Engineer: The target is a BON domain-containing protein from unclassified Elusimicrobiota. The site mixes greasy valines and tryptophans with charged lysines, along a helix and the neighboring loops. How does an antibody Fv cover the nonpolar surface while still satisfying the polar groups?

Target: MVDFSRKMDWQINNNVKVELVKRWINVQKLSISSIKGNVEIKGEIEFTGKLAQDKDRTAILNFLKMTDLALRGISNVRSVKWNITGWQRVGNRWIQTTEGQKKEAQQKETVKEQEHGGE

Starting design: VH: QVQLQQSGAELVKPGASVKLSCTPSGFTVTDRYIQWVKQRPEQGLEWIGRIDADDGETKYDPKFQGKATITADTSSNTAYLQLSSLTSEDTAVYYCASGYKTEPFRRLLEYWGQGTTVTVSS VL: DIEMTQSPSSLGVSVGEKVTMSCKSSQNLYYEQLNEDLLAWYQQKPGQSPKLLIYWSAFQQSGVPDRFTGTGSGTDFTLTISSVKAEDLAVYYCQQAFSYPLTFGAGTKLELK

Predicted complex (target, then binder):
């Protein structure tokens, strides 16, 4: 007999992945896990769509807040913990870490020209 | 609750044009792609194309280039499929369908309308 | 264009029987960004519009009974109904969601004996 806790965690993982993709997040470099409804998201978060183009720090912070709230609303989710590069949740707020600020500054200095890809 | 309401059945003559409508409820026509699928009697499903109502961008199966024109009107919250120069080969049920615009959801047909029957007869 | 080949074209079964049906694509459907294959399954009951059952090869759409499962990867995919019910009488279509133009298989018609 399959443990109901394991089946529940598999569904949570799927629902979290679907929610992130629906919110224009590239999940390739993320690891999503759930143990008895306690979700952990690790790795490097990459945005697609409008946030990737604008790189507006305030818009990204608000987006992360709204995404976190949405994940906490998924059935059977007990908690959501983030361990992602450059961003951190502090209580009910989000900040860009010092590592994230340094990475953004270095990226701006080294990139002079970008090719535009269509899709 | 997401639904797609399509216009009623059409009986038309060869050489004419017809314009079918698809009106979402539970979301705004700009929130998702609206896609169109053809199903002839005794035939399977053929994807015609889709529209992003936000900027009017369309994509079509090359087989329907020149036959089908997909448009949207944001003020009426409605997408349209126009079929021109109708022949008996155009007799079919036409479905609209929707899904999220995000990659890779944009190529899934998550919710379907009830279908509109177009009959081309002389 | 990606060609989708379904087999068998029709299948006669009894209530309670396990059913499998095949879908093969002419190209690999693996989408590296997701680590999933972009293959969907639809059910079309007589007189009704198609209904999404399975997406990304194995993800079950909300409201779909657990008896419907998708498996497979790359170019070879299977839809399984673990214990057929009378209400499962339908044509089942696969669809590649990998590239435009979107293409469907010809369908597998499930008939009760």
């Amino acid at each position: 007999m399959v443990d109901f806790s394991r089946k529940m965690d598999w569904q949570i993982n799927n629902n979290v992945k679907v929610e992130l993709v629906k919110r224009w997040i590239n999940v390739q470099k993320l690891s999503i896990s759930s143990i008895k409804g306690n979700v952990e998201i690790k790795g490097e978060i990459e945005f697609t769509g409008k946030l990737a183009q604008d790189k507006d720090r305030t818009a990204i912070l608000n987006f992360l807040k709204m995404t976190d709230l949405a994940l906490r609303g998924i059935s059977n989710v007990r908690s959501v913990k983030w361990n992602i590069t450059g961003w951190q949740r502090v209580g009910n707020r989000w900040i860009q870490t010092t590592e994230g600020q340094k990475k953004e500054a270095q990226q701006k200095e080294t990139v002079k020209e970008q090719e535009h890809g269509g899709e | 609750q997401v639904q797609l309401q399509q216009s009623g059945a059409e009986l038309v003559k060869p050489g004419a044009s017809v314009k079918l409508s698809c009106t979402p409820s539970g979301f705004t026509v700009t929130d998702r792609y609206i896609q169109w699928v053809k199903q002839r009697p005794e035939q399977g499903l053929e994807w015609i194309g889709r529209i992003d109502a936000d900027d009017g961008e369309t994509k079509y199966d090359p087989k329907f280039q020149g036959k089908a024109t997909i448009t949207a009107d944001t003020s009426s919250n409605t997408a349209y499929l126009q079929l021109s120069s109708l022949t008996s080969e155009d007799t079919a049920v036409y479905y609209c369908a929707s899904g999220y615009k995000t990659e890779p959801f944009r190529r899934l047909l998550e919710y379907w309308g009830q279908g509109t029957t177009v009959t081309v007869s002389s | 264009d990606i060609e989708m080949t379904q087999s068998p074209s029709s299948l006669g079964v009894s209530v309670g029987e396990k059913v499998t049906m095949s879908c093969k694509s002419s190209q690999n459907l693996y989408y590296e960004q997701l680590n999933e294959d972009l293959l969907a399954w639809y059910q079309q009951k007589p007189g009704q519009s198609p209904k999404l059952l399975i997406y990304w090869s194995a993800f079950q759409q909300s409201g779909v009974p657990d008896r419907f499962t998708g498996t497979g990867s790359g170019t070879d995919f299977t839809l399984t109904i673990s214990s057929v019910k009378a209400e499962d009488l339908a044509v089942y279509y696969c669809q590649q969601a990998f590239s435009y133009p979107l293409t469907f298989g010809a369908g597998t018609k499930l008939e009760l004996k």

Analyst: Every structure and binding outcome here is a computed prediction, and none comes from an assay. Numbering runs sequentially along each chain.

At the start, heavy-chain CDR-H3 lies against target V18, V21, K22 and W24. Light-chain CDR-L1 meets target K17 and Q28, while CDR-L2 and an adjacent framework tyrosine cover the helix from N14 to V21. Each trial is compared with the parent, the best design so far.

Engineer: Assess whether heavy-chain F105->L with light-chain F59->V damages binding.

Analyst: It does; predicted binding suffers. In the parent, F105 in CDR-H3 rests on target V18, V21 and K22, and F59 in CDR-L2 covers target N14, K17 and V18. The variant has no reliable docking. Shrinking both rings may uncover too much helix, but neither mutation can be blamed alone.

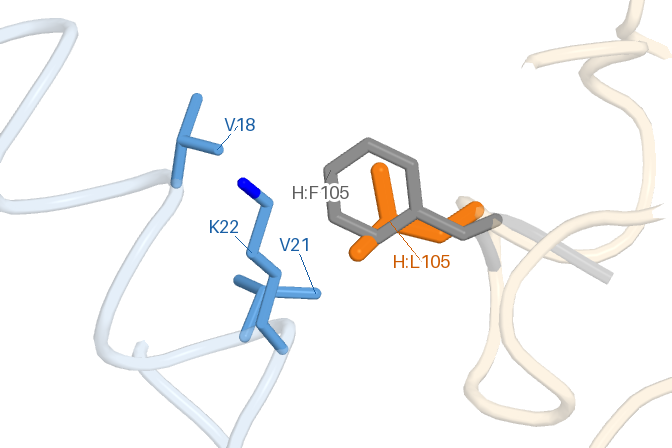
Heavy-chain F105->L beside target V18, V21 and K22, with the old side chain gray, the new one orange and target residues blue. The close-ups each come from a single predicted structure, whose polar contacts are dashed; the text goes by what most predictions agree on, which may be fewer bonds.

Engineer: Can I order heavy-chain E57->N with F105->E without worrying about losing binding?

Analyst: No, binding is predicted to drop, and the complex becomes uncertain. E57 in CDR-H2 has no lasting contact with the target. Replacing F105 with a carboxylate beside the target's valines is the likelier problem, since burying charge is costly, though the pair isn't separated.

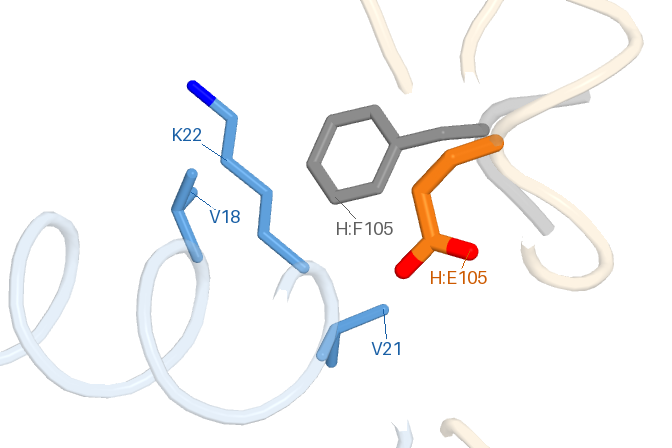
Heavy-chain F105->E, laid onto the parent's pose, with target V18, V21 and K22.

Engineer: Explain what light-chain L34->Y does to binding.

Analyst: It impairs predicted binding. L34 in CDR-L1 lies against target K17 and hydrogen-bonds to it through its own backbone. With tyrosine, no convincing arrangement emerges, perhaps because the long, rigid ring cannot fit where that backbone must approach the helix.

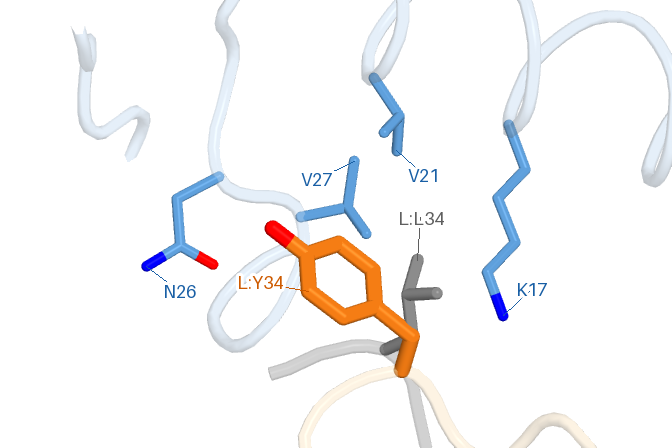
Light-chain L34->Y with target K17, V21, N26 and V27.

Engineer: Is heavy-chain F105->I deleterious to binding?

Analyst: No, it is predicted to be about neutral, so the parent stays. Isoleucine keeps the contact with target V21 but gives up V18 and K22. That suggests a nonpolar group against V21 matters more than an aromatic ring.

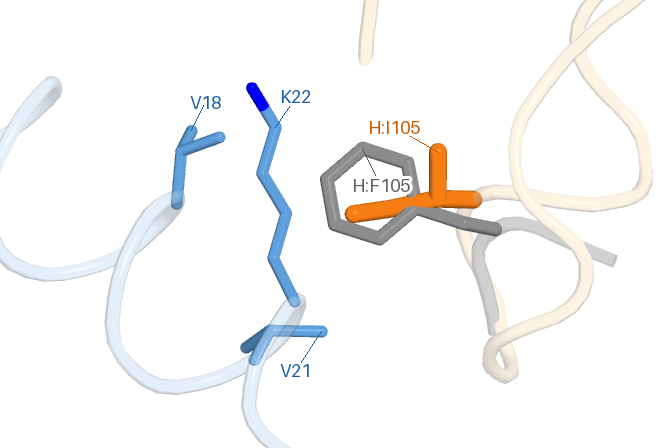
Heavy-chain F105->I with target V18, V21 and K22.

Engineer: Is binding impaired by heavy-chain T102->P?

Analyst: Not at all; predicted binding is enhanced, and this becomes the parent. T102 in CDR-H3 sits against target K22 and W24 and hydrogen-bonds to the backbone of V21. Proline gives up that bond but keeps the packing. Its ring restricts the backbone, which may hold the loop in a shape that suits the site.

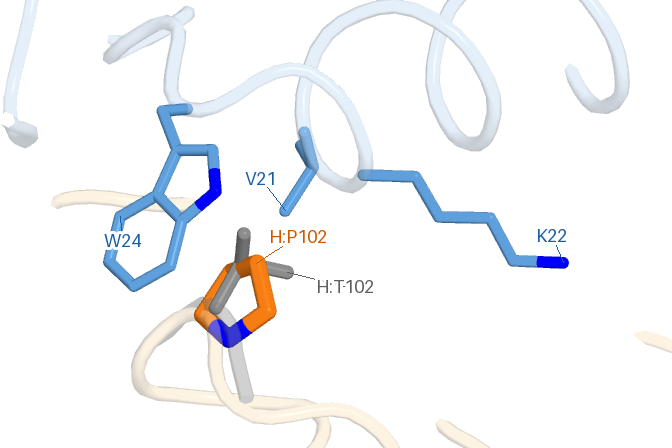
Heavy-chain T102->P with target V21, K22 and W24.

Engineer: What happens to binding with heavy-chain P102->T and light-chain Q33->K?

Analyst: It likely goes down, with the binder's placement left unresolved. The threonine undoes the previous gain, but the starting design docks with it, which implicates the lysine too. Q33 in CDR-L1 pairs backbone to backbone with target Q28, and a positive charge may be unwelcome on this lysine-rich surface.

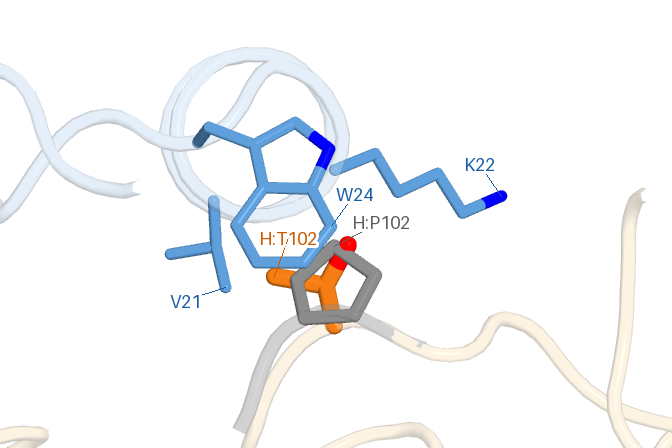
Heavy-chain P102->T with target V21, K22 and W24.

Engineer: Assess whether heavy-chain P102->D damages binding.

Analyst: It does; predicted binding suffers badly. Proline's fit against target K22 and W24 gives way to a complex that can't be placed with confidence. Aspartate might seem a good partner for the lysine, but it probably loosens the loop and forces a charge against nonpolar surface.

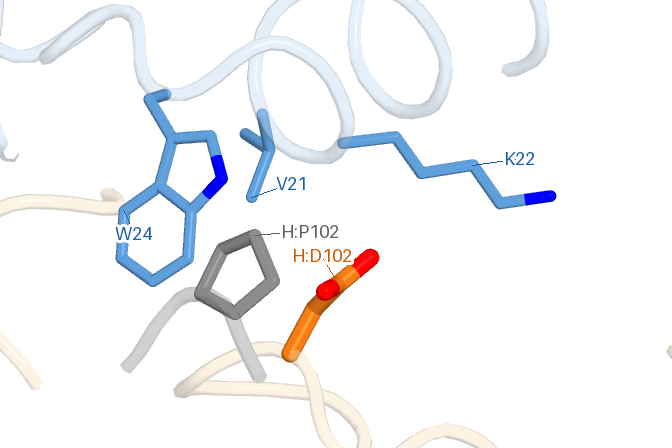
Heavy-chain P102->D with target V21, K22 and W24.

Engineer: Can I order light-chain L34->V without risking binding?

Analyst: Yes, predicted binding improves greatly, and the mutation is carried forward. Valine keeps the backbone hydrogen bond to target K17 but trades packing on that lysine for target V21 and V27. Light-chain Q33 now leans on target N26, and light-chain N35 hydrogen-bonds to the backbone of target Q28. The shorter side chain seems to let CDR-L1 settle closer, consistent with tyrosine's poor showing.

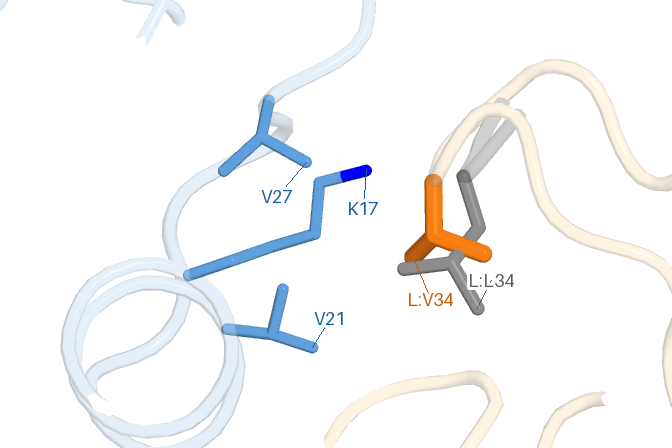
Light-chain L34->V with target K17, V21 and V27.

Engineer: Explain what heavy-chain E103->P does to binding.

Analyst: It leaves predicted binding essentially unchanged and isn't kept. E103 in CDR-H3 only grazes target V21, whereas proline rests on W24. The contacts don't explain why that added packing brings no gain.

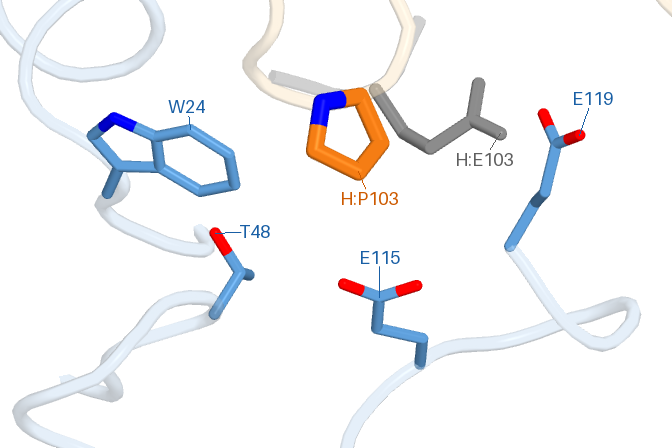
Heavy-chain E103->P with target W24, T48, E115 and E119.

Engineer: Is heavy-chain E110->I deleterious to binding?

Analyst: Yes, it is predicted to be deleterious. E110 in CDR-H3 just brushes target K22, and isoleucine makes no persistent contact. So faint a contact hardly explains the loss; the glutamate may attract the lysine from a distance or support its own loop.

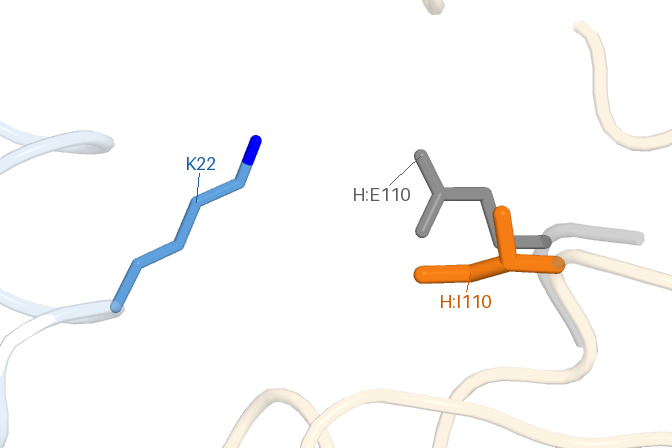
Heavy-chain E110->I with target K22.

Engineer: Is binding impaired by heavy-chain D31->E with light-chain E32->S?

Analyst: No, predicted binding is preserved, and the parent stays. Position 31 in CDR-H1 has no stable target contact with either acid. In CDR-L1, E32 hydrogen-bonds to target Q28, which the shorter serine scarcely reaches, so that bond appears dispensable.

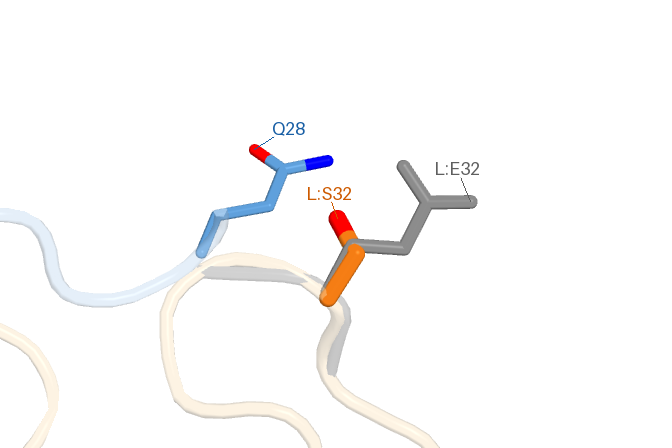
Light-chain E32->S with target Q28.

Engineer: What happens to binding with heavy-chain F105->Y and E110->H?

Analyst: It is expected to fall sharply. Tyrosine still meets target V18 and K22 but loses V21, the contact that isoleucine retains. Histidine drops the glutamate's charge and its faint touch on K22. A hydroxyl may sit poorly on the valine patch, but either mutation could contribute.

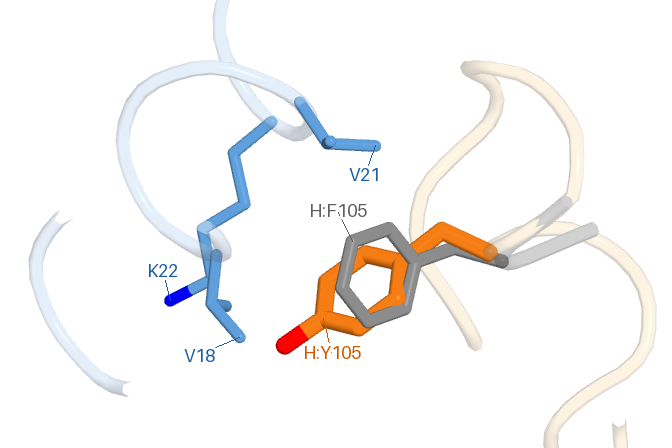
Heavy-chain F105->Y with target V18, V21 and K22.

Engineer: Assess whether heavy-chain Y100->L with light-chain E36->G damages binding.

Analyst: It does; predicted binding suffers heavily. Leucine in CDR-H3 lies on target K22, as the tyrosine does. Glycine in CDR-L1 removes the salt bridge to target K17, and light-chain N35 loses its bond to target Q28, while heavy-chain P104 picks up target V21. The lost charge pair and a floppier CDR-L1 are plausible causes, though the leucine isn't cleared.

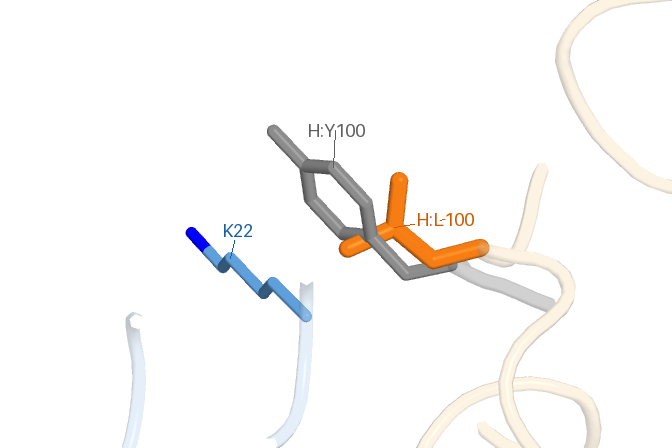
Heavy-chain Y100->L with target K22.

Engineer: Can I order heavy-chain F105->L with light-chain Q33->M without losing binding?

Analyst: Yes, predicted binding improves, and both mutations join the parent. Leucine holds target V21 and K22 but releases V18. Methionine, like the glutamine, lies on target N26 and pairs through its backbone with V27 and Q28. Heavy-chain Y100 gains a hydrogen bond to target K22 and light-chain A58 reaches target W10, while light-chain V34 leaves V21.

The interface seems to resettle, and neither mutation gets sole credit. The same leucine appears in the unfavorable first trial, so that loss may reflect light-chain F59->V or the different parent.

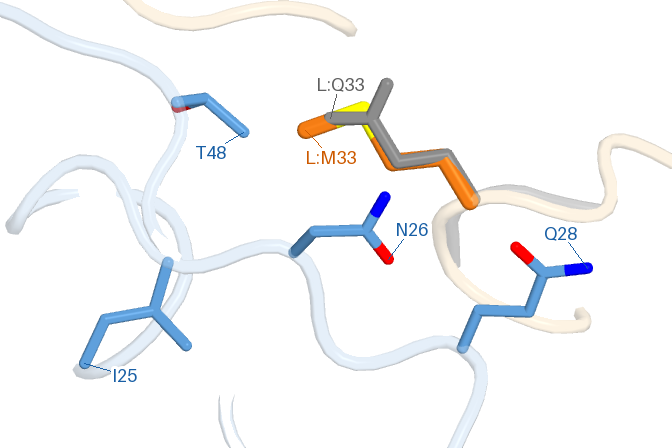
Light-chain Q33->M with target I25, N26, Q28 and T48.

Engineer: Explain what heavy-chain P102->F with light-chain M33->S does to binding.

Analyst: It severely impairs predicted binding, leaving no trustworthy docking. In the parent, P102 nestles against target V21, K22 and W24, where phenylalanine may be too large. Serine could in principle keep M33's backbone bonds but offers less surface to target N26. Their separate effects are unknown.

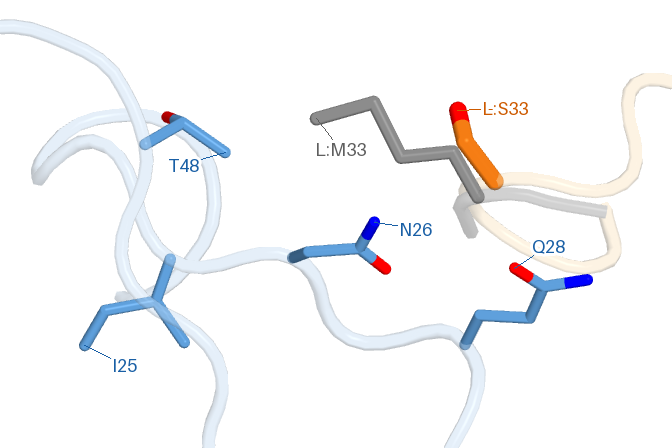
Light-chain M33->S with target I25, N26, Q28 and T48.

Engineer: Is heavy-chain P102->L deleterious to binding?

Analyst: Yes, strongly so in the prediction, and the complex no longer takes a definite shape. Being nonpolar apparently isn't enough to replace proline against target V21, K22 and W24. Taken with threonine, aspartate and phenylalanine, this suggests a need for compactness and a constrained backbone.

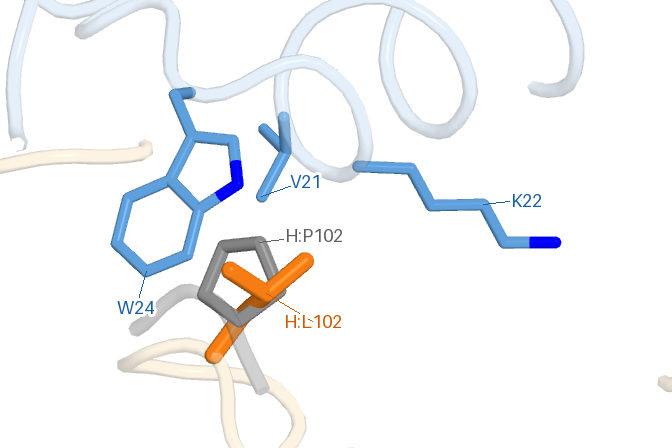
Heavy-chain P102->L with target V21, K22 and W24.

Engineer: Which design comes out best overall?

Analyst: The one carrying heavy-chain T102->P and F105->L with light-chain Q33->M and L34->V. Its predicted binding is far better than the starting design's, and its interface is modelled with confidence.

Final design: VH: QVQLQQSGAELVKPGASVKLSCTPSGFTVTDRYIQWVKQRPEQGLEWIGRIDADDGETKYDPKFQGKATITADTSSNTAYLQLSSLTSEDTAVYYCASGYKPEPLRRLLEYWGQGTTVTVSS VL: DIEMTQSPSSLGVSVGEKVTMSCKSSQNLYYEMVNEDLLAWYQQKPGQSPKLLIYWSAFQQSGVPDRFTGTGSGTDFTLTISSVKAEDLAVYYCQQAFSYPLTFGAGTKLELK

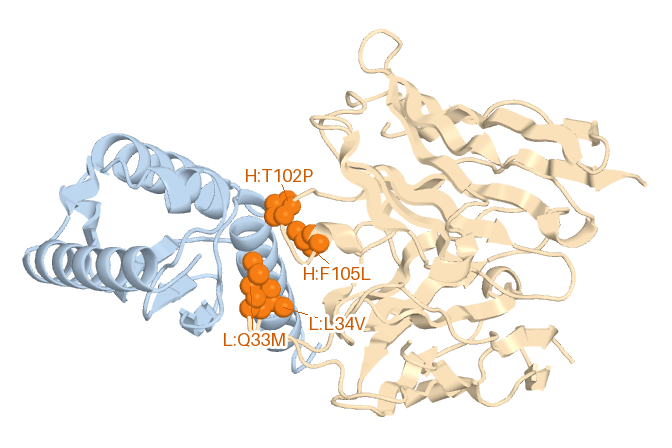
The whole final complex, with the target pale blue, the binder pale orange and side chains that differ from the start as orange spheres.

Engineer: What does this target want from a binder?

Analyst: Around target V21, K22 and W24, the predictions favor a compact, rigid proline at heavy-chain 102 and a nonpolar side chain at 105 that reaches V21. Heavy-chain Y100 and K101 flank that patch, and E110 is worth keeping despite its slight contact.

In the light chain, they favor a small, branched valine at 34 and an uncharged residue such as methionine at 33, with CDR-L1 bonding to the backbone of target V27 and Q28. The best design also keeps light-chain Y55, W56 and F59 over target V18, with salt bridges from light-chain E36 to target K17 and light-chain D66 to target K7. Light-chain 32 and heavy-chain 31 and 103 look more forgiving.

The predictions argue against charge or bulk at heavy-chain 102 and a large ring at light-chain 34. On the weaker evidence of paired mutations, they also discourage polar groups at heavy-chain 105, lysine or serine at light-chain 33, and trimming light-chain E36 or F59.